# Editing a minibinder against 6-carboxy-5,6,7,8-tetrahydropterin synthase

The target is 6-carboxy-5,6,7,8-tetrahydropterin synthase from Bacteroidota.

Target sequence: MGHIIYKEFYGCFGHRVWNQNLEEAFADTTSCTCRHLHGHNFKVVVYLESGKLVNGMVTDFKHLKAFSNWLDRVMDHKTLMDISDPMLPALLPHAKVEDSILELKDAPYSIPDGGAHLTEIEMELYGGIVLVNFVPTAENISKWLFDVVNKHLPKGVRCTKLEFWETSKAGAIYFE

Starting binder sequence: MADLSRAEFRERLLRLRRDARGDAAMTIVDGNLVLSEAIARGFDDLSDEEQAFVREVAAIVREARENSDGADDFDDDDR

Computed backbone of the complex, before any changes:
Amino acid sequence: MGHIIYKEFYGCFGHRVWNQNLEEAFADTTSCTCRHLHGHNFKVVVYLESGKLVNGMVTDFKHLKAFSNWLDRVMDHKTLMDISDPMLPALLPHAKVEDSILELKDAPYSIPDGGAHLTEIEMELYGGIVLVNFVPTAENISKWLFDVVNKHLPKGVRCTKLEFWETSKAGAIYFE
Amino acid sequence: MADLSRAEFRERLLRLRRDARGDAAMTIVDGNLVLSEAIARGFDDLSDEEQAFVREVAAIVREARENSDGADDFDDDDR
């Protein structure tokens, strides 16, 4: 038996679930094959546990600052794209993705390489894209963020559950 | 790669300006699509008016991203 503390984080992101196929009975026959890139205002809830309390705490909430900074730098206001998404060549014209593919073997995300001399327009587009090695569903994002937060916590403190809310009404939970 | 017409660029700008007042996520997405098309067409090949529009989109997207509100996540920083 122990204590659980939690903290919420907010942001926004774009994504698409490119390989989703509805059951034929539920498919909209007037909506051919269009899968639109779209965005959400998200909430993340991180649940922390420890083996014992230190100074009466599981941990100081300030120790989540490293995760908060990561979220701001990597995911917030970004568009997540699966490296396997067939829209990618159209979305990122002229991007060289070979290095990103190599990085994705060792890491779950990579920033697309636009070349040595990015124009202002290219800097803004490519700097706003994050390539991932999974379809960016709420389920997969929750697992991804769970792994990230656990790399940014002090020794003896663990995230045991993470909620990722795509909207105020829908989300996914990953737990171990 | 499909070419966007001038009317399609204008329609996306109007939607982006409307969304920027209240929907940062859609501003990011609409902005990404405009920037992507401009790069695919060749920015230097756009008219002066089209170049100005694309630069405005880039500035809106950058401002939305730089003004993100991560600091509010720690309202009680003193704990």

All structures and changes in binding described here are computed predictions, not laboratory measurements.

## 1. L35R + R62N

In the binder's second helix, L35 lies against target I121, E124 and L125, while in its third helix R62 forms a salt bridge with target E120 and touches E124. Predicted affinity falls sharply from that of the starting design, and no reliable binding pose emerges. Placing a charge in a hydrophobic contact and removing a salt bridge could each be responsible.

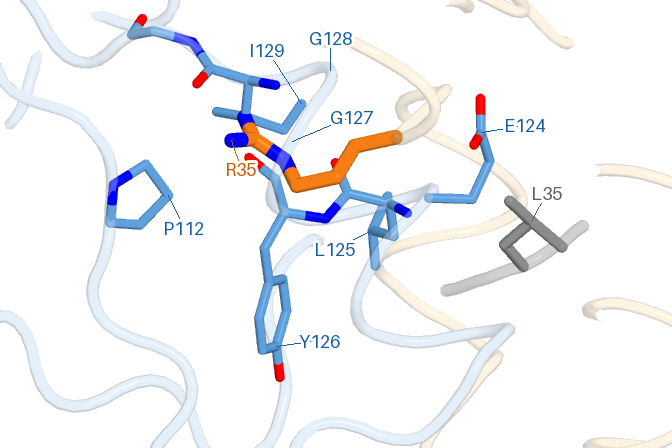
L35R near target E124 and L125, overlaid on the earlier pose, with the old side chain gray, the new one orange and target residues blue. In every panel, a dashed line is a polar contact in that particular model; only those that persist from model to model count as bonds in the text.

## 2. A58H + G70S

Both edits lie in the binder's third helix, where A58 contacts target E124 and G70 only grazes target S68 and D72. The candidate shows a large fall in predicted affinity and cannot be placed with confidence. A rigid, polar ring may fit poorly beside E124, although this pair alone does not separate the edits.

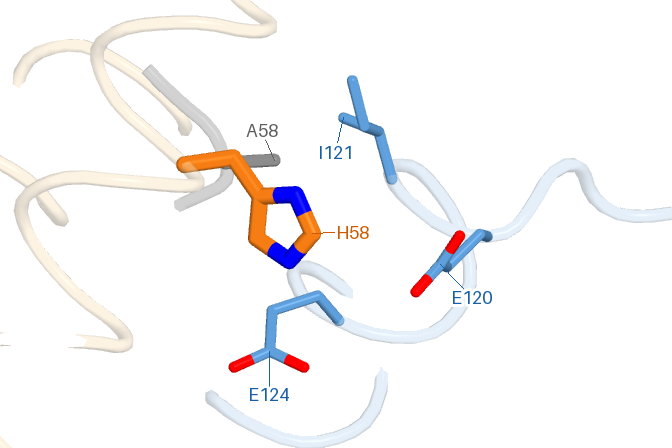
A58H with target E120, I121 and E124.

## 3. M26Q + I39F + V54A + A64T

Binder M26 skims target G39, and I39 nestles among target P93, I121, E122 and L125. In the third helix, V54 also touches I121, and the backbone of A64 hydrogen-bonds to target H77. Predicted affinity falls steeply, leaving the pose uncertain. Enlarging one side chain and shrinking another around I121 may spoil the hydrophobic fit, but no single edit can be blamed.

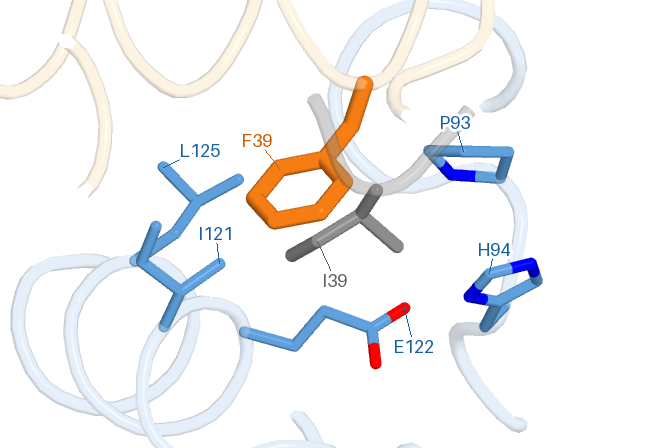
I39F among target P93, H94, I121, E122 and L125.

## 4. L35Y + R62L + F74L + D78E

Binder L35 and R62 face the target helix bearing E120 and E124. In the binder's C-terminal loop, F74 rests on target K7, F9, L64, K65 and S68, and D78 has marginal contact with target K62. Predicted affinity falls far below that of the starting design, with no dependable pose. Possible causes include crowding by tyrosine, the lost salt bridge and the removal of an aromatic ring.

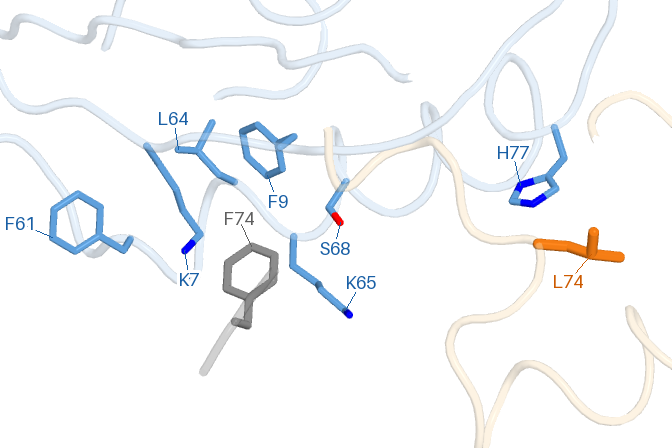
F74L near target K7, F9, L64 and K65, overlaid on the earlier pose.

## 5. A24L + N32L

In the binder's second helix, A24 lightly brushes target C12 and H77, while N32 hydrogen-bonds to target T79 and touches L125. A large fall in predicted affinity follows, and the model finds no convincing complex. Leucine cannot supply the side-chain hydrogen bond to T79, which may matter, though the bulk added at position 24 could also contribute.

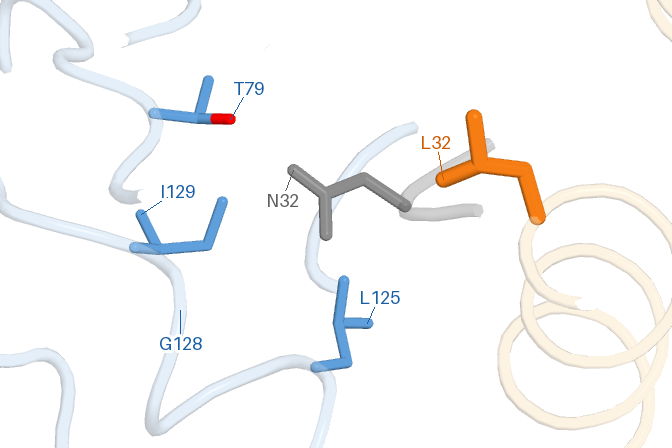
N32L near target T79, L125, G128 and I129, overlaid on the earlier pose.

## 6. G70S

Binder G70, at the far end of the third helix, hardly reaches target S68 and D72. Predicted affinity rises, and this candidate becomes the best design so far. The new serine packs against target S68 and hydrogen-bonds to its backbone, plausibly securing this edge of the interface. Since G70S helps alone, A58H is the likely liability in candidate 2.

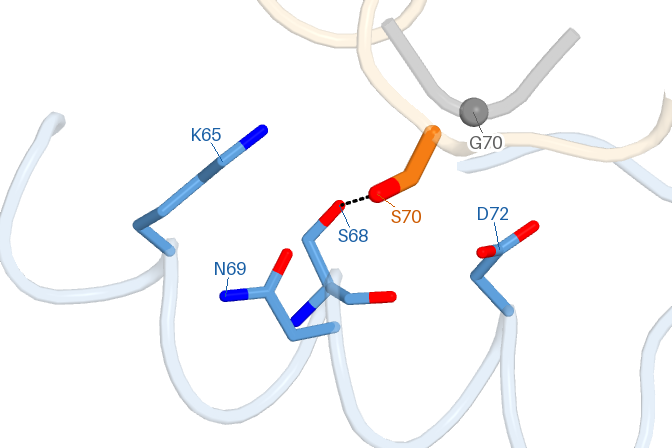
G70S with target K65, S68, N69 and D72.

## 7. S36Q + R65Q + S70Q + R79L

Binder S36 hydrogen-bonds to the backbone of target A90 and L91. R65 forms a salt bridge and a hydrogen bond with target E124, and touches K78 and G128. S70 bonds to the target backbone at S68, while the terminal R79 does so at T59 and lies against M57 and F61.

Predicted affinity falls sharply against the best design so far, and no pose is trustworthy. Several polar contacts are disturbed together, so their individual importance remains unresolved.

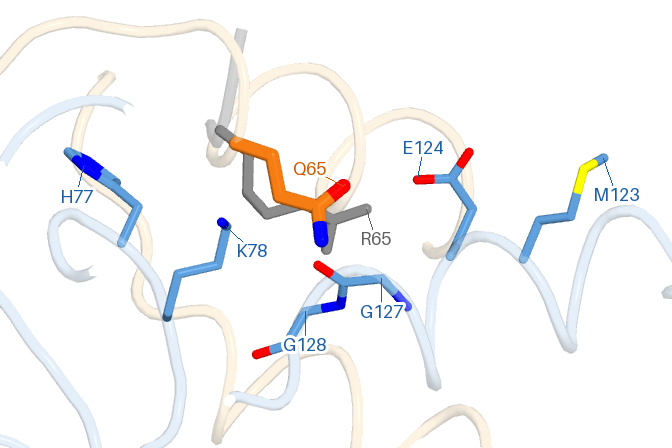
R65Q near target H77, K78, E124 and G128, overlaid on the earlier pose.

## 8. A24P + A58L + A71R + F74W

On the current binder, A24 touches target H77, A58 touches target E124, and A71 just reaches target K65. F74 sits among target K7, F9, K62, L64, K65 and S68. Predicted affinity rises, and all four edits are carried forward.

P24 now meets target C12, L58 spans target E120, I121 and E124, and W74 adds target F61 to its contacts. R71 only grazes target Y10 and G11. Binder R65 gains a hydrogen bond to the target H77 backbone but leaves K78. Fuller packing may explain the gain, and proline often suits the start of a helix, but no edit is isolated. The acceptance of L58 suggests that histidine's shape or polarity, more than its size, was the earlier problem.

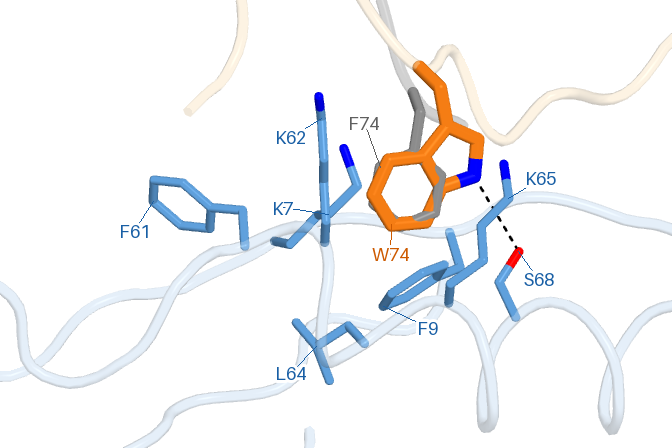
F74W among target K7, F9, F61, K62, L64, K65 and S68.

## 9. P24I + M26F + V29A + V61G

Along the binder's second helix, P24 contacts target C12, M26 skims target G39, and V29 rests on target L37 and H38. In the third helix, V61 touches target E124. The result is a steep fall in predicted affinity without a credible pose. Trimming both valines probably removes useful packing, and glycine may loosen the helix, though the two larger side chains could also interfere.

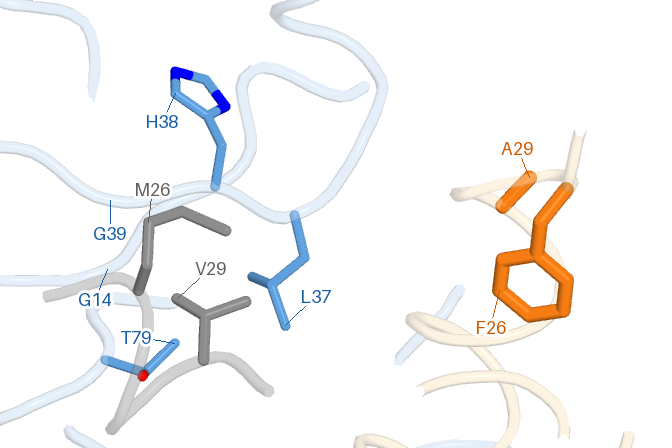
V29A and M26F near target L37, H38 and G39, overlaid on the earlier pose.

## 10. L35M + R62Q

Binder L35 contacts target I121, E124 and L125, and R62 now forms salt bridges with both target E120 and E124. Predicted affinity falls heavily, and the binder's placement is unresolved. Methionine preserves hydrophobic character, so suspicion leans toward the lost charge, which candidates 1 and 4 also lack. These two positions always change together, however, leaving a specific need for leucine possible.

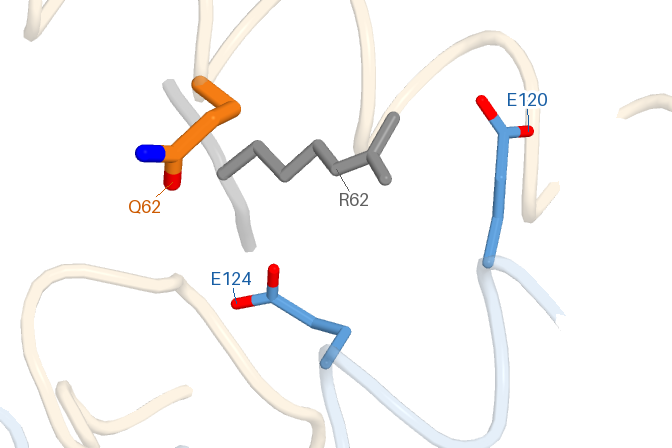
R62Q near target E120 and E124, overlaid on the earlier pose.

## 11. M26Q + N32Q

In the binder's second helix, M26 makes slight contact with target G39, while N32 hydrogen-bonds to target T79 and touches L125. With this pair, predicted affinity rises, giving a new best design so far.

Q26 lies against target H38 and hydrogen-bonds to the G39 backbone. Q32 keeps the asparagine's contacts and also bonds to the target G128 backbone. The binder's G22 backbone gains a bond to target N41, A25 exchanges target H40 for F13, and R62 and R65 each lose a contact with target E124 while keeping their salt bridges. Both glutamines appear long enough to reach exposed target backbone, a plausible source of the gain. M26Q thus seems unlikely to explain candidate 3.

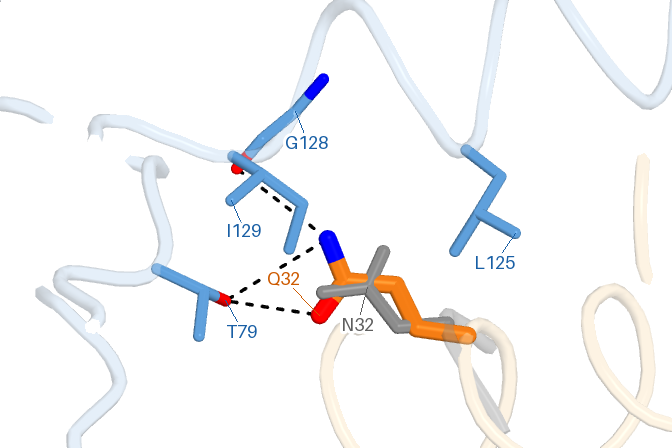
N32Q with target T79, L125, G128 and I129.

## 12. S36F

Midway along the binder's second helix, S36 touches target L91 and hydrogen-bonds to the backbone of A90 and L91. This single edit produces a large fall in predicted affinity.

Phenylalanine packs against target L91 and L125 but cannot replace those bonds. Binder G22, A25 and Q26 also lose contacts with target N41, F13 and H38, respectively, and new polar contacts elsewhere do not compensate. The site seems to need a small hydrogen-bonding side chain, consistent with the result for the candidate containing S36Q.

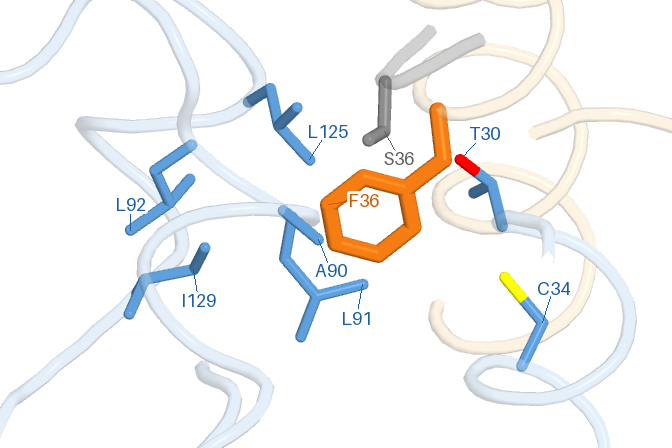
S36F with target A90, L91, L92 and L125.

## 13. Q32N + W74F

These edits restore two starting residues. Binder Q32 hydrogen-bonds to target T79 and the G128 backbone and touches L125, while W74 contacts target K7, F61, L64 and K65. Predicted affinity falls relative to the best design so far.

N32 retains only the L125 contact, and binder Q26 and V29 both lose target H38. F74 keeps the tryptophan's partners and adds target F9, K62 and S68. The missing hydrogen bonds make the shorter amide the likelier cause.

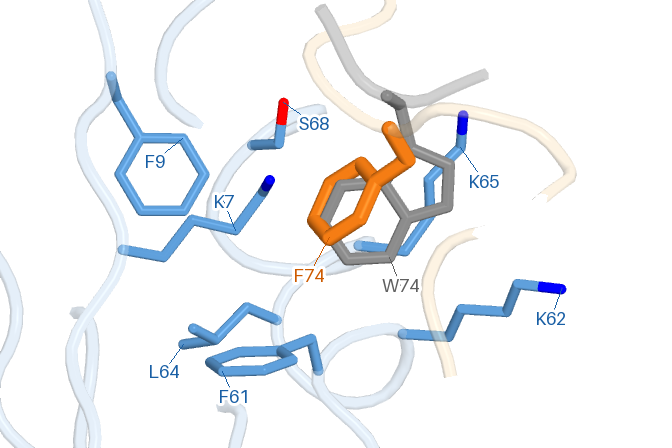
W74F among target K7, F9, F61, K62, L64, K65 and S68.

## 14. V61H

Binder V61, in the third helix, sits against target E124. A fall in predicted affinity follows, and valine is retained. Histidine keeps that contact and adds a hydrogen bond to E124, so the local contacts do not explain the result. Farther away, binder G22 loses target N41, and A25 trades target C12 and F13 for H40, suggesting that the larger ring shifts the binder slightly.

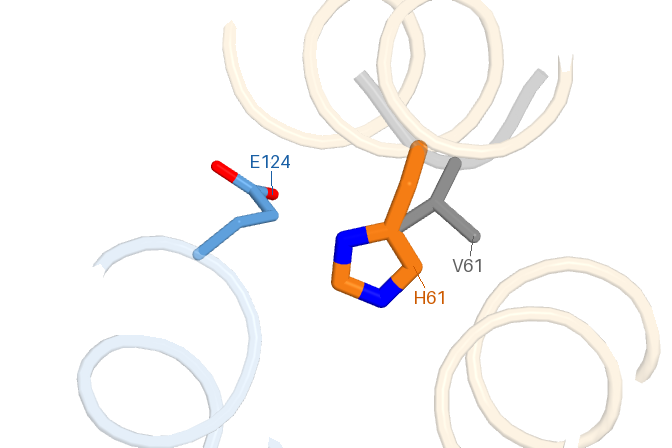
V61H beside target E124.

## 15. W74F

Here the only edit is to binder W74, the loop residue resting on target K7, F61, L64 and K65. Predicted affinity is essentially unchanged, and the best design so far keeps tryptophan. Phenylalanine gives up target F61 but reaches F9 and S68, so either ring appears to serve. This points to Q32N as the cause of the fall in candidate 13.

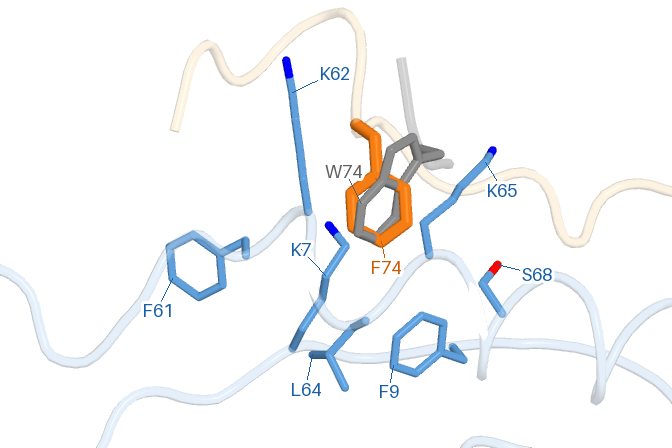
W74F with target K7, F9, F61, K62, L64, K65 and S68.

## 16. E66R + D77Q

Binder E66, in the third helix, has no persistent target contact, whereas D77 in the C-terminal loop forms a salt bridge with target K7. Predicted affinity stays about level, and neither edit is adopted. Neither new side chain engages the target steadily, although binder R62 regains packing against target E124. The K7 salt bridge seems dispensable, perhaps because it is exposed to solvent.

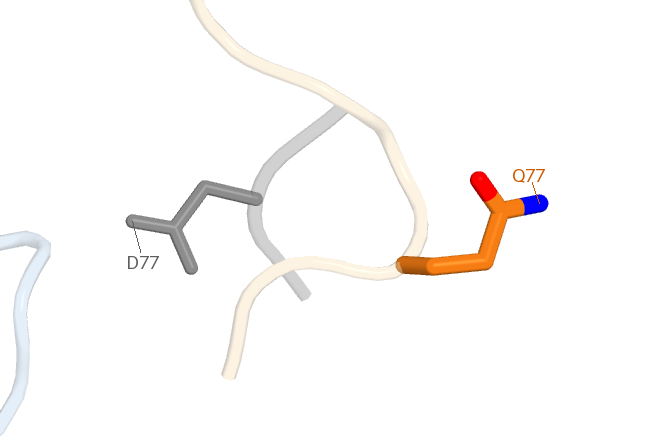
D77Q, with the earlier binder overlaid on the new pose and no target residue close enough to draw.

## What the predictions favor

The overall best is candidate 11, which carries A24P + M26Q + N32Q + A58L + G70S + A71R + F74W. Its interface is modelled with confidence, and its predicted affinity is far above that of the starting design.

Final binder sequence: MADLSRAEFRERLLRLRRDARGDPAQTIVDGQLVLSEAIARGFDDLSDEEQAFVREVLAIVREARENSDSRDDWDDDDR

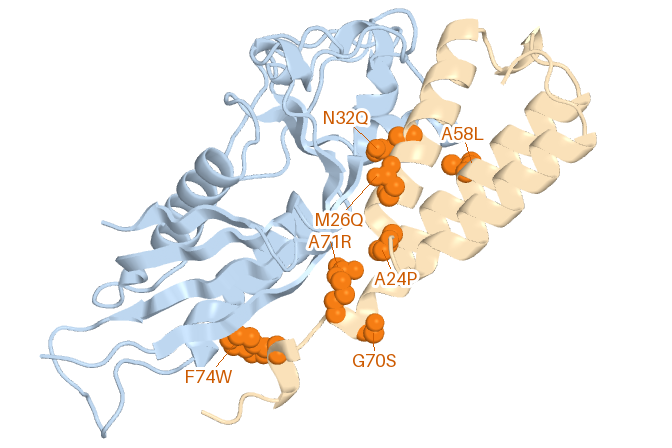
The final complex, with the target pale blue, the binder pale orange and side chains that differ from the start as orange spheres.

The predictions favor aliphatic side chains at binder positions 35, 39, 54, 58 and 61 against the target helix bearing I121 and E124, and at position 29 against target L37 and H38. Arginines at binder positions 62 and 65 complement target E120 and E124. Most of this evidence comes from combined edits, so individual requirements are less certain.

Polar side chains appear to need the right length: serine at binder position 36, and glutamine at 32 and perhaps 26, all reaching target backbone. Serine is favored over glycine at binder position 70, although its contact with target S68 does not persist in the final model. Binder position 74 accepts either phenylalanine or tryptophan near target K7, L64 and K65.

The predictions argue against bulk at binder position 36, histidine at 61 and probably 58, shortening Q32, and replacing L35 and R62 together.